User: How does a nanobody grip exposed hydrophobic strands bordered by acidic side chains and polar backbone? That is the problem at this site on a DUF3887 domain-containing protein from Aquimarina.

Target: MKKIIYFSLFFCFHIGVSQTDVDYESTMKTIIDSYNANDAQKIFDQFSGDLQTAFNLDKVKEFITKNMDSQGKFSEFDLMDQDEGYRYLVQSDSDSVILVIQLSADLKLTKFLLE

Starting nanobody: EVQLVESGGGLVQAGGSLRLFCAASGFTGDFKVMAWLRQAPGKRREWVALIFNSGYIYYADSVKDRFTISRDNAKNTVSLQMNSLKPEDTAIYFCARLTPSGEWLWGQGTQVTVSS

This is the structural model for those sequences.
């Protein structure tokens, strides 16, 4: 009985789901939800300290206002590549945009670029 | 019903060129995005190039400067010019289009084989 339980737990350790993939998808969902809610502070709080200096809260507010005016809300996203950051195709009400992000080991955004 | 059909694939020597074409039938409205993807044997499908309704164009780094995506709205076609082909470009190439409702449509694919 205990031996079967340990064997089943051992199998679970071999089921491959990349934590990096989960972290990036979760971060993207938080960004999109915060953008749609006009919550600049919540997006800004995801930034690393260095990114907060380069891309301050007023710039995040401007990012939301400008893109909400031109694109509307964001919705579905698809990973395009990982060559220079994680590049996502993001659907919007009007069209689509490309958002490039990068996470540090402590899950803070080090790159946040609309292309 | 909308159908996407690729053509222009084939066997080519390394350093050569091919031009792929994708035609759509059955739908006359605009698409949000038109794209080319590829799948090499034993690998996952990857994005190659996208052209947005705005005219913005994206290329994967591996094909940038060698491939050119273009569209002809009057003929409802999109094409991919592939220059300086390498053996690693060998794949089935699929065209895809994002509809206004947010659905992706896919073609059947066309084989491109680049021999050394």
């Amino acid at each position: 009985m205990k031996k079967i339980i340990y064997f089943s737990l051992f199998f679970c350790f071999h089921i491959g789901v990349s934590q990096t993939d989960v972290d990036y998808e979760s971060t993207m969902k938080t960004i999109i939800d915060s953008y749609n809610a006009n919550d600049a502070q919540k997006i800004f709080d995801q930034f690393s300290g260095d990114l907060q200096t380069a891309f301050n809260l007023d710039k995040v507010k401007e990012f939301i206002t400008k893109n909400m005016d031109s694109q509307g809300k964001f919705s579905e996203f698809d990973l395009m590549d990982q060559d220079e950051g994680y590049r996502y195709l993001v659907q919007s009400d009007s069209d689509s945009v490309i958002l490039v992000i990068q996470l540090s080991a402590d899950l803070k955004l080090t790159k946040f670029l609309l292309e | 019903e909308v159908q996407l059909v690729e053509s222009g694939g084939g066997l080519v020597q390394a350093g050569g060129s091919l031009r792929l074409f994708c035609a759509a039938s059955g739908f006359t409205g605009d698409f949000k995005v038109m794209a080319w993807l590829r799948q090499a044997p034993g690998k996952r499908r990857e994005w190659v190039a996208l052209i947005f309704n705005s005219g913005y164009i994206y290329y994967a780094d591996s094909v940038k400067d060698r491939f050119t995506i273009s569209r002809d709205n009057a003929k409802n076609t999109v094409s991919l010019q592939m220059n300086s082909l390498k053996p690693e470009d060998t794949a089935i190439y699929f065209c895809a289009r994002l509809t206004p409702s947010g659905e992706w449509l896919w073609g059947q694919g066309t084989q491109v084989t680049v021999s050394s």

Model: It has to cover the nonpolar patch while satisfying the polar rim. Numbering sequentially along each chain, binder Trp47, Leu50, Phe52, Tyr58 and Trp104 cover target Met80, Leu89 and Ile98, while binder Lys32 hydrogen-bonds to the backbone of target Ser92, beside an acidic loop. All structures and binding effects here are computed rather than measured, and may be mistaken. Each variant is compared with the parent, the best design so far.

User: Would changing binder Gly102 to Lys disrupt binding?

Model: No, predicted binding looks undisturbed, and the parent stays. This CDR3 glycine only grazes target Gln91, whereas lysine rests against it and hydrogen-bonds to target Ser75. The binder shifts, gaining a bond from its Ser54 to target Asp95 but losing one from its Trp47 to target Leu79, so the effects may cancel.

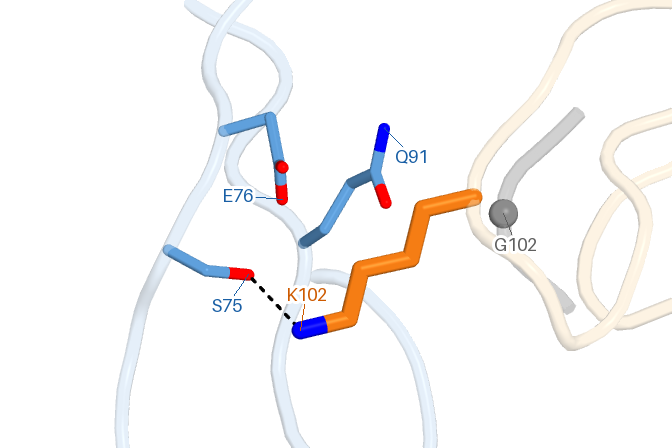
Gly102 to Lys near target Ser75, Glu76 and Gln91, with the old residue gray, the new orange and the target's blue. Here and below, any dashes link polar atoms that lie close in one sampled model; the text goes by what most predictions agree on, which may be fewer bonds.

User: What does Gly102 to Ser do to affinity?

Model: It lowers predicted affinity. Glycine's light touch on target Gln91 gives way to an uncertain docking arrangement, so no particular contact explains the loss.

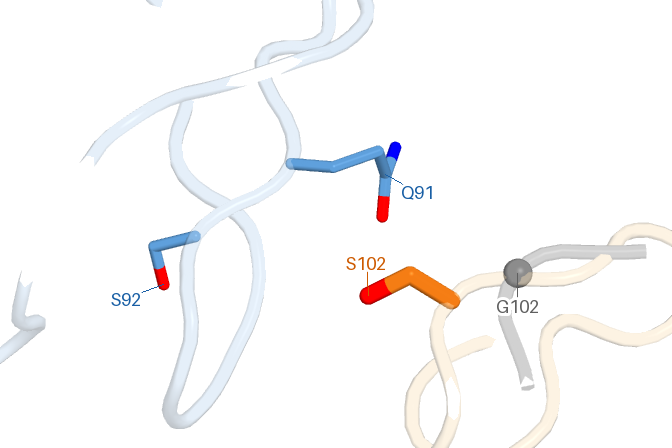
Gly102 to Ser, with target Gln91 and Ser92.

User: Is Gly102 to Thr favourable or unfavourable?

Model: Unfavourable in the prediction, again without a dependable placement. Since glycine contributes so little contact, its value may lie in the backbone shapes it allows CDR3.

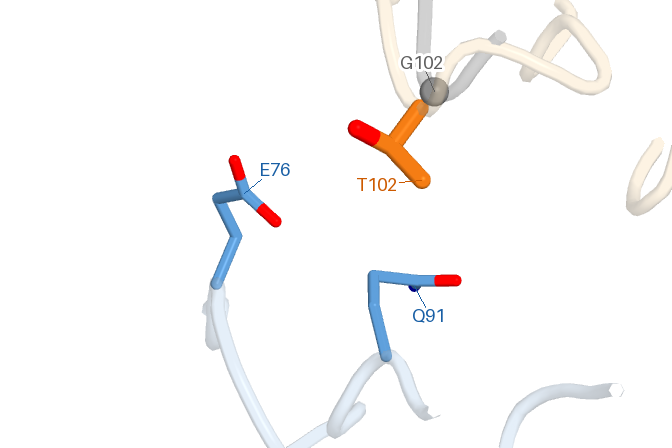
Gly102 to Thr, with target Glu76 and Gln91.

User: What does Val33 to Gln do to the strength of the complex?

Model: It weakens the modelled complex. This CDR1 valine just brushes target Ser96, and the variant cannot be placed reliably. A longer, polar side chain may fit poorly where a compact hydrophobic one sits.

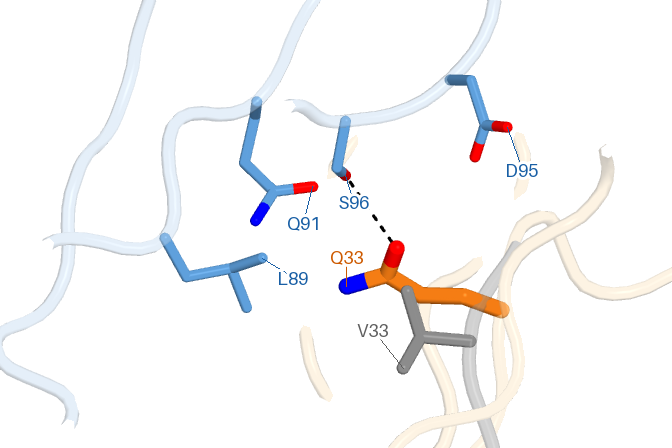
Val33 to Gln, with target Leu89, Gln91, Asp95 and Ser96.

User: Would Tyr58 to Phe disrupt binding?

Model: No, it enhances predicted binding and joins the parent. The CDR2 ring still lies against target Met80, Arg87 and Ile98, giving up only the hydrogen bond to target Asp81. That bond may not repay the cost of stripping water from the hydroxyl.

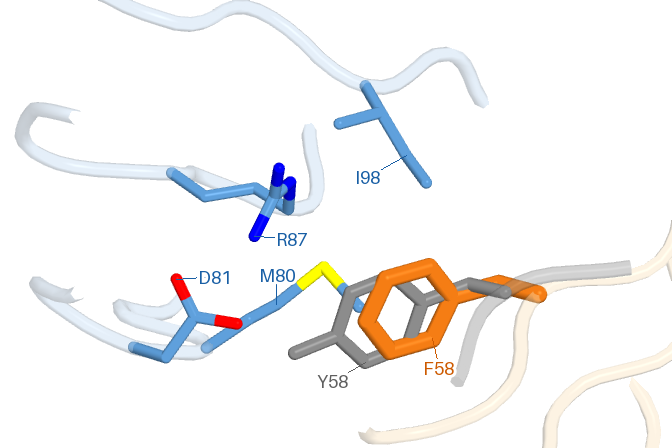
Tyr58 to Phe, with target Met80, Asp81, Arg87 and Ile98.

User: How does Lys32 to Arg affect affinity?

Model: Predicted affinity falls sharply. In the parent, this CDR1 lysine bonds to the backbone of target Ser92 and Asp93 and leans on Asp95. Arginine keeps the charge but yields no convincing complex, suggesting that its broad, flat tip does not fit.

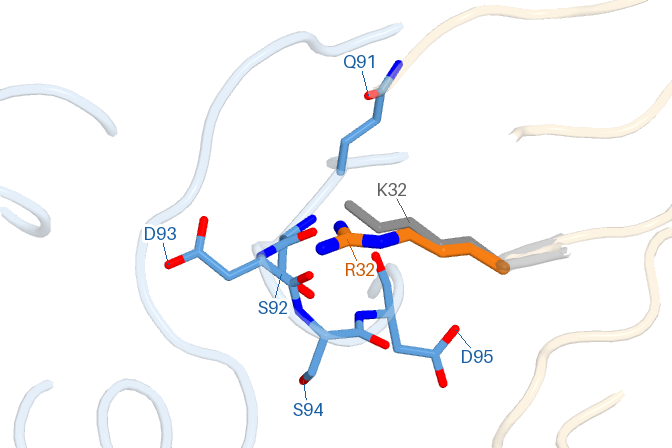
Lys32 to Arg, overlaid on the parent's pose, with target Gln91 through Asp95.

User: Is Leu50 to Arg favourable for binding?

Model: It is predicted to be strongly unfavourable. This CDR2 leucine nestles against target Met80 and Leu89, and with arginine the docking becomes uncertain. Burying a charge against those nonpolar side chains is probably costly.

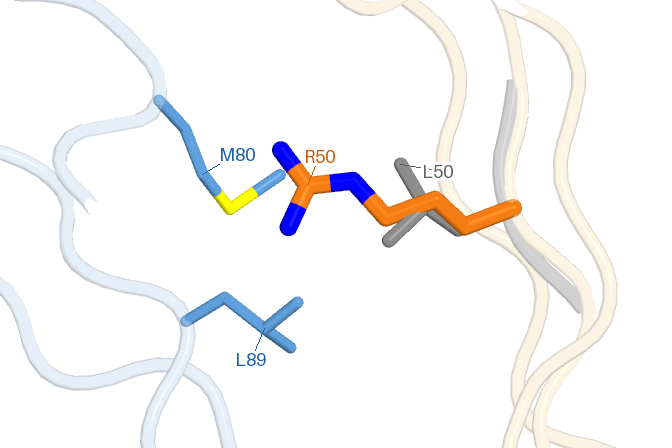
Leu50 to Arg, overlaid on the parent's pose, with target Met80 and Leu89.

User: What does Asn53 to Asp do to the complex?

Model: It is expected to weaken it greatly. The CDR2 asparagine sits just within reach of target Asp95, so aspartate would plausibly repel that acid, though the variant has no trustworthy structure to confirm this.

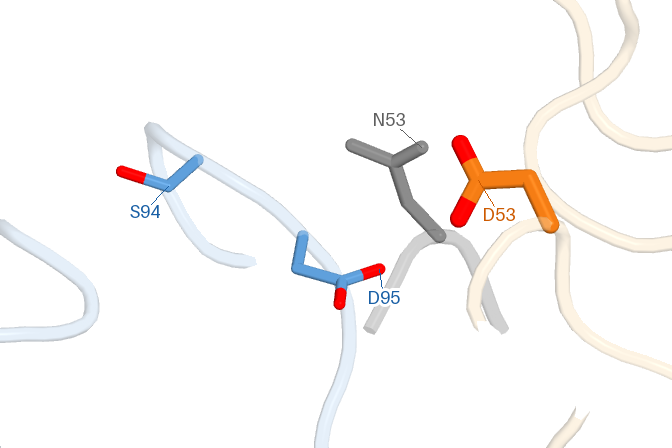
Asn53 to Asp, with target Ser94 and Asp95.

User: Would Phe52 to Met disrupt binding?

Model: No, computed binding holds steady, and the parent keeps phenylalanine. Both CDR2 side chains touch target Ser96 and Ile98, with methionine trading target Leu89 for Val97. Binder Tyr56 takes over from Phe58 against target Ile98 and bonds to target Glu115, apparently an even exchange.

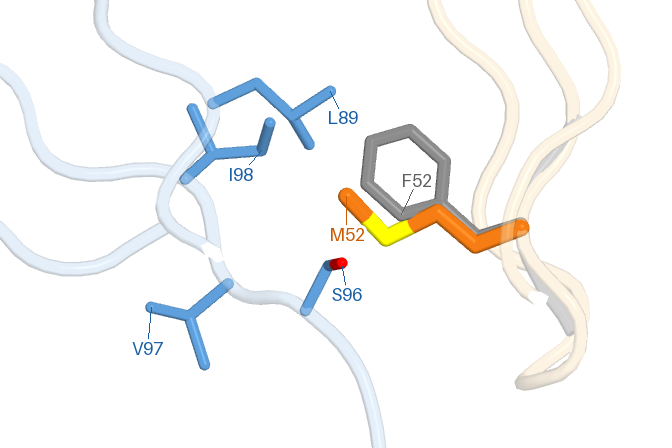
Phe52 to Met, with the parent overlaid on the new pose, near target Leu89, Ser96, Val97 and Ile98.

User: What does Asn53 to Arg do to affinity?

Model: It raises predicted affinity and is carried forward. Where asparagine hardly engages the loop, arginine hydrogen-bonds to the backbone of target Ser94, and its own backbone bonds to target Asp95. Positive charge probably suits this acidic loop, consistent with the loss from aspartate.

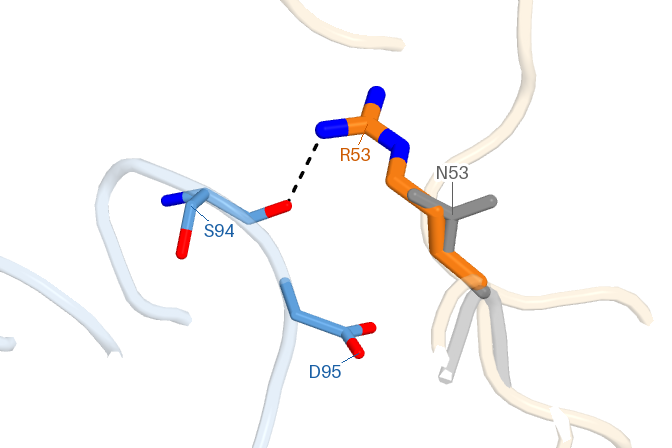
Asn53 to Arg, with target Ser94 and Asp95.

User: Is Tyr56 to His favourable or unfavourable?

Model: Favourable, by prediction, and this variant becomes the parent. The CDR2 tyrosine only skims target Ile98 and Glu115, while the smaller histidine hydrogen-bonds to the Glu115 backbone. That seems to outweigh losing contacts between binder Phe52 and target Val97, and binder Trp104 and target Asp78.

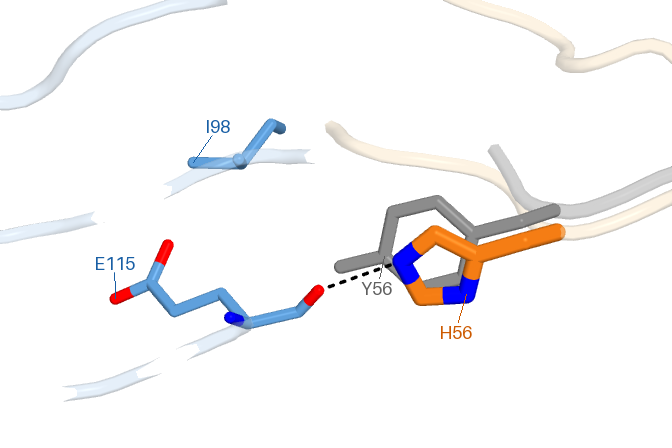
Tyr56 to His, with target Ile98 and Glu115.

User: In this parent, what does Lys32 to Arg do to the complex?

Model: It severely weakens the modelled complex again. Lysine still holds the backbone of target Ser92 and Asp93, and arginine leaves the binding mode unresolved. The CDR2 changes do not appear to relax this preference.

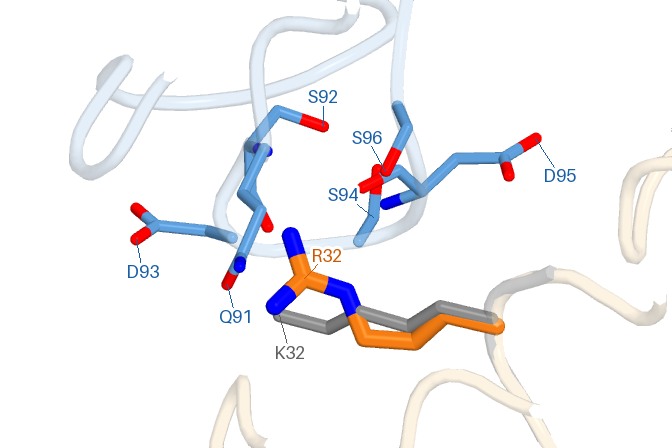
Lys32 to Arg, overlaid on the parent's pose, with target Gln91 through Ser96.

User: Would Gly102 to Lys disrupt binding now?

Model: Yes, predicted binding is badly disrupted. In place of glycine's slight contact with target Gln91, lysine lies against target Glu76, and binder His56 loses its bond to target Glu115. Those contacts hardly explain so large a drop, but a change tolerated in one parent can evidently be costly in another.

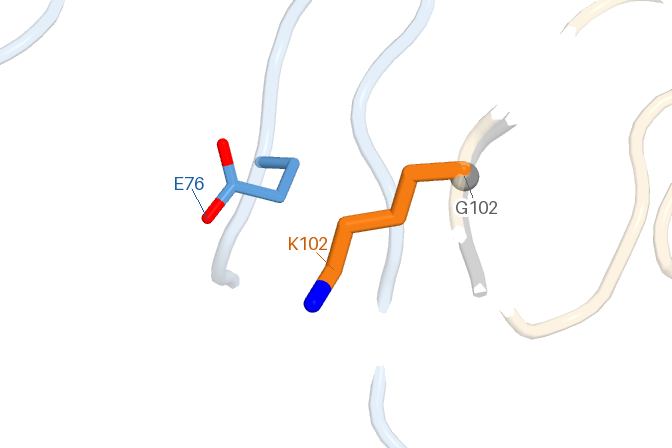
Gly102 to Lys, with the parent overlaid on the new pose, near target Glu76.

User: What does reverting Phe58 to Tyr do to affinity?

Model: It lowers computed affinity. Either ring contacts target Met80, Arg87 and Ile98, but here the hydroxyl finds no target partner, and binder His56 loses its bond to target Glu115. Both could contribute.

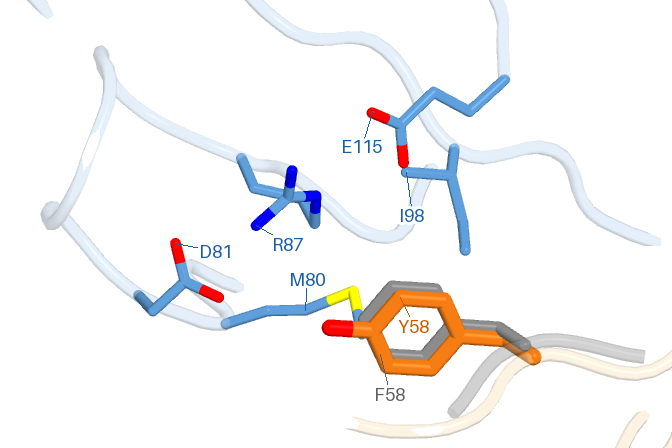
Phe58 to Tyr, with target Met80, Asp81, Arg87, Ile98 and Glu115.

User: Is Phe58 to Ile favourable or unfavourable?

Model: Highly unfavourable in the prediction, with no reliable docking. Isoleucine is hydrophobic too, but probably lacks the reach and flat face that let phenylalanine span target Met80, Arg87 and Ile98.

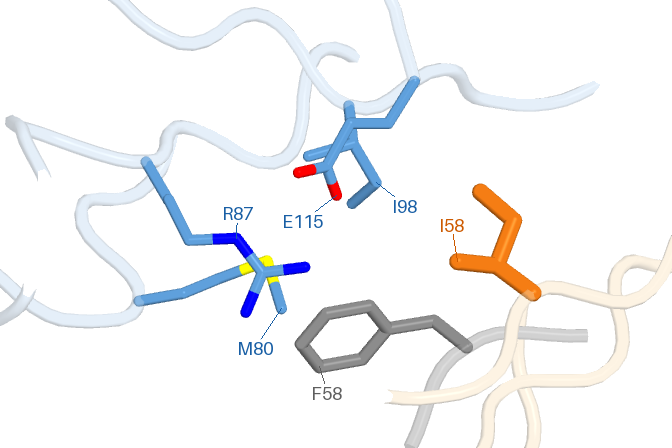
Phe58 to Ile, with target Met80, Arg87, Ile98 and Glu115.

User: What does Phe52 to Asn do to the strength of the complex?

Model: It strengthens the predicted complex and is kept. The ring's packing against target Leu89, Ser96 and Ile98 gives way to contact with target Asp95 and a hydrogen bond to the Ser96 backbone. Binder Val33 now covers target Leu89, and binder Arg53 settles against Asp95. A small amide may satisfy the strand's backbone while letting its neighbours close in.

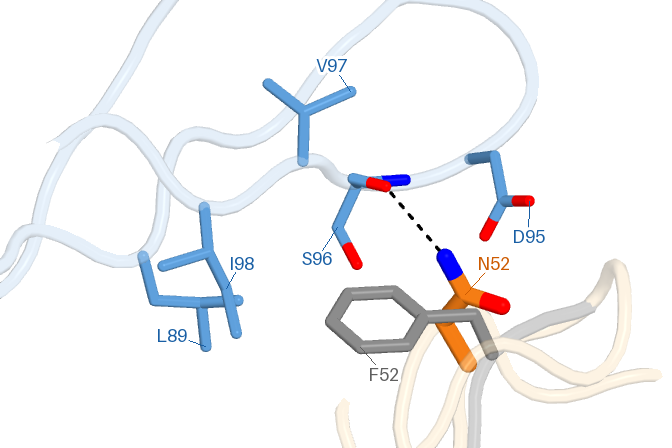
Phe52 to Asn, with target Leu89 and Asp95 through Ile98.

User: Would Arg53 to Phe disrupt binding?

Model: Yes, the predicted loss is large. Phenylalanine retains the backbone bond to target Asp95, but loses the packing there, the bond to target Ser94 and the charge. The binder moves, drawing its Phe58 off target Met80 and Arg87 onto Glu115, which suggests arginine helps position the whole interface.

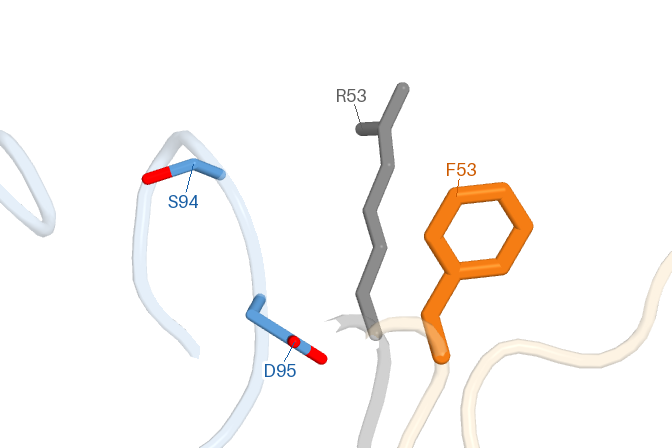
Arg53 to Phe, with target Ser94 and Asp95.

User: What does His56 to Arg do to affinity?

Model: It greatly lowers predicted affinity. Histidine only grazes target Ile98 and Glu115 in this parent, whereas arginine lies along Glu115 and bonds to its backbone. The added contacts do not explain the loss, though an accompanying shift of the binder might.

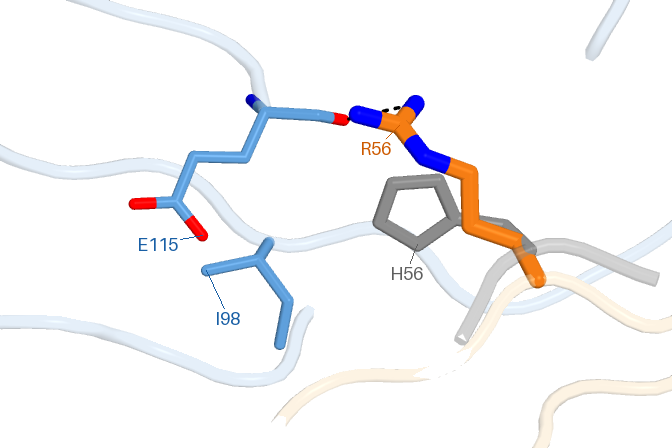
His56 to Arg, with target Ile98 and Glu115.

User: With binder Asn52 in place, is Phe58 to Tyr favourable or unfavourable?

Model: Neither; the prediction looks neutral, so phenylalanine stays. Tyrosine keeps the same packing and bonds to target Asp81, while binder Trp47 regains its bond to the backbone of target Leu79. These gains may just offset the cost of desolvating the hydroxyl.

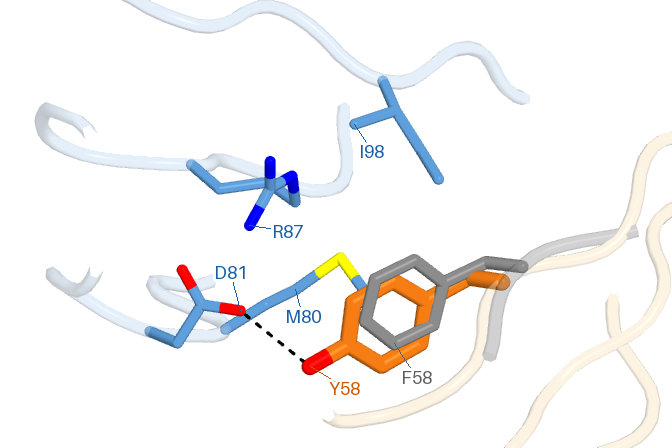
Phe58 to Tyr, with target Met80, Asp81, Arg87 and Ile98.

User: Which design is best overall?

Model: The one combining Phe52 to Asn, Asn53 to Arg, Tyr56 to His and Tyr58 to Phe, all in CDR2. It is predicted to bind far better than the start, with a confidently modelled interface.

Final nanobody: EVQLVESGGGLVQAGGSLRLFCAASGFTGDFKVMAWLRQAPGKRREWVALINRSGHIFYADSVKDRFTISRDNAKNTVSLQMNSLKPEDTAIYFCARLTPSGEWLWGQGTQVTVSS

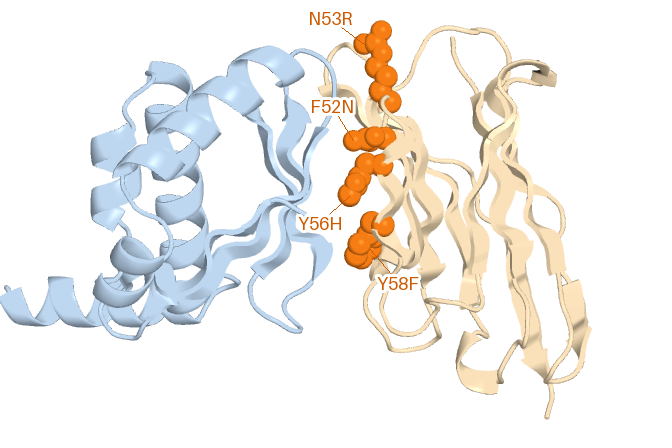
The final complex, with the target pale blue, the binder pale orange and the changed side chains as orange spheres.

User: What does this target want from a binder?

Model: The predictions favour a nonpolar centre, with binder Val33, Trp47, Leu50 and Trp104 covering the patch at target Met80 and Leu89. Binder position 58 wants an aromatic ring across target Met80, Arg87 and Ile98, where phenylalanine matches or beats tyrosine.

Along target Ser92 to Ser96, they favour side chains that bond to backbone: lysine at binder position 32, asparagine at 52 and arginine at 53, supported by binder Ser54 bonding to target Asp95. Histidine is preferred at binder 56 and glycine at 102, despite little final contact.

In the binder, they argue against arginine at 32, 50 or 56, aspartate or phenylalanine at 53, glutamine at 33 and isoleucine at 58. Even on this acidic surface, positive charge seems to help only where its shape fits.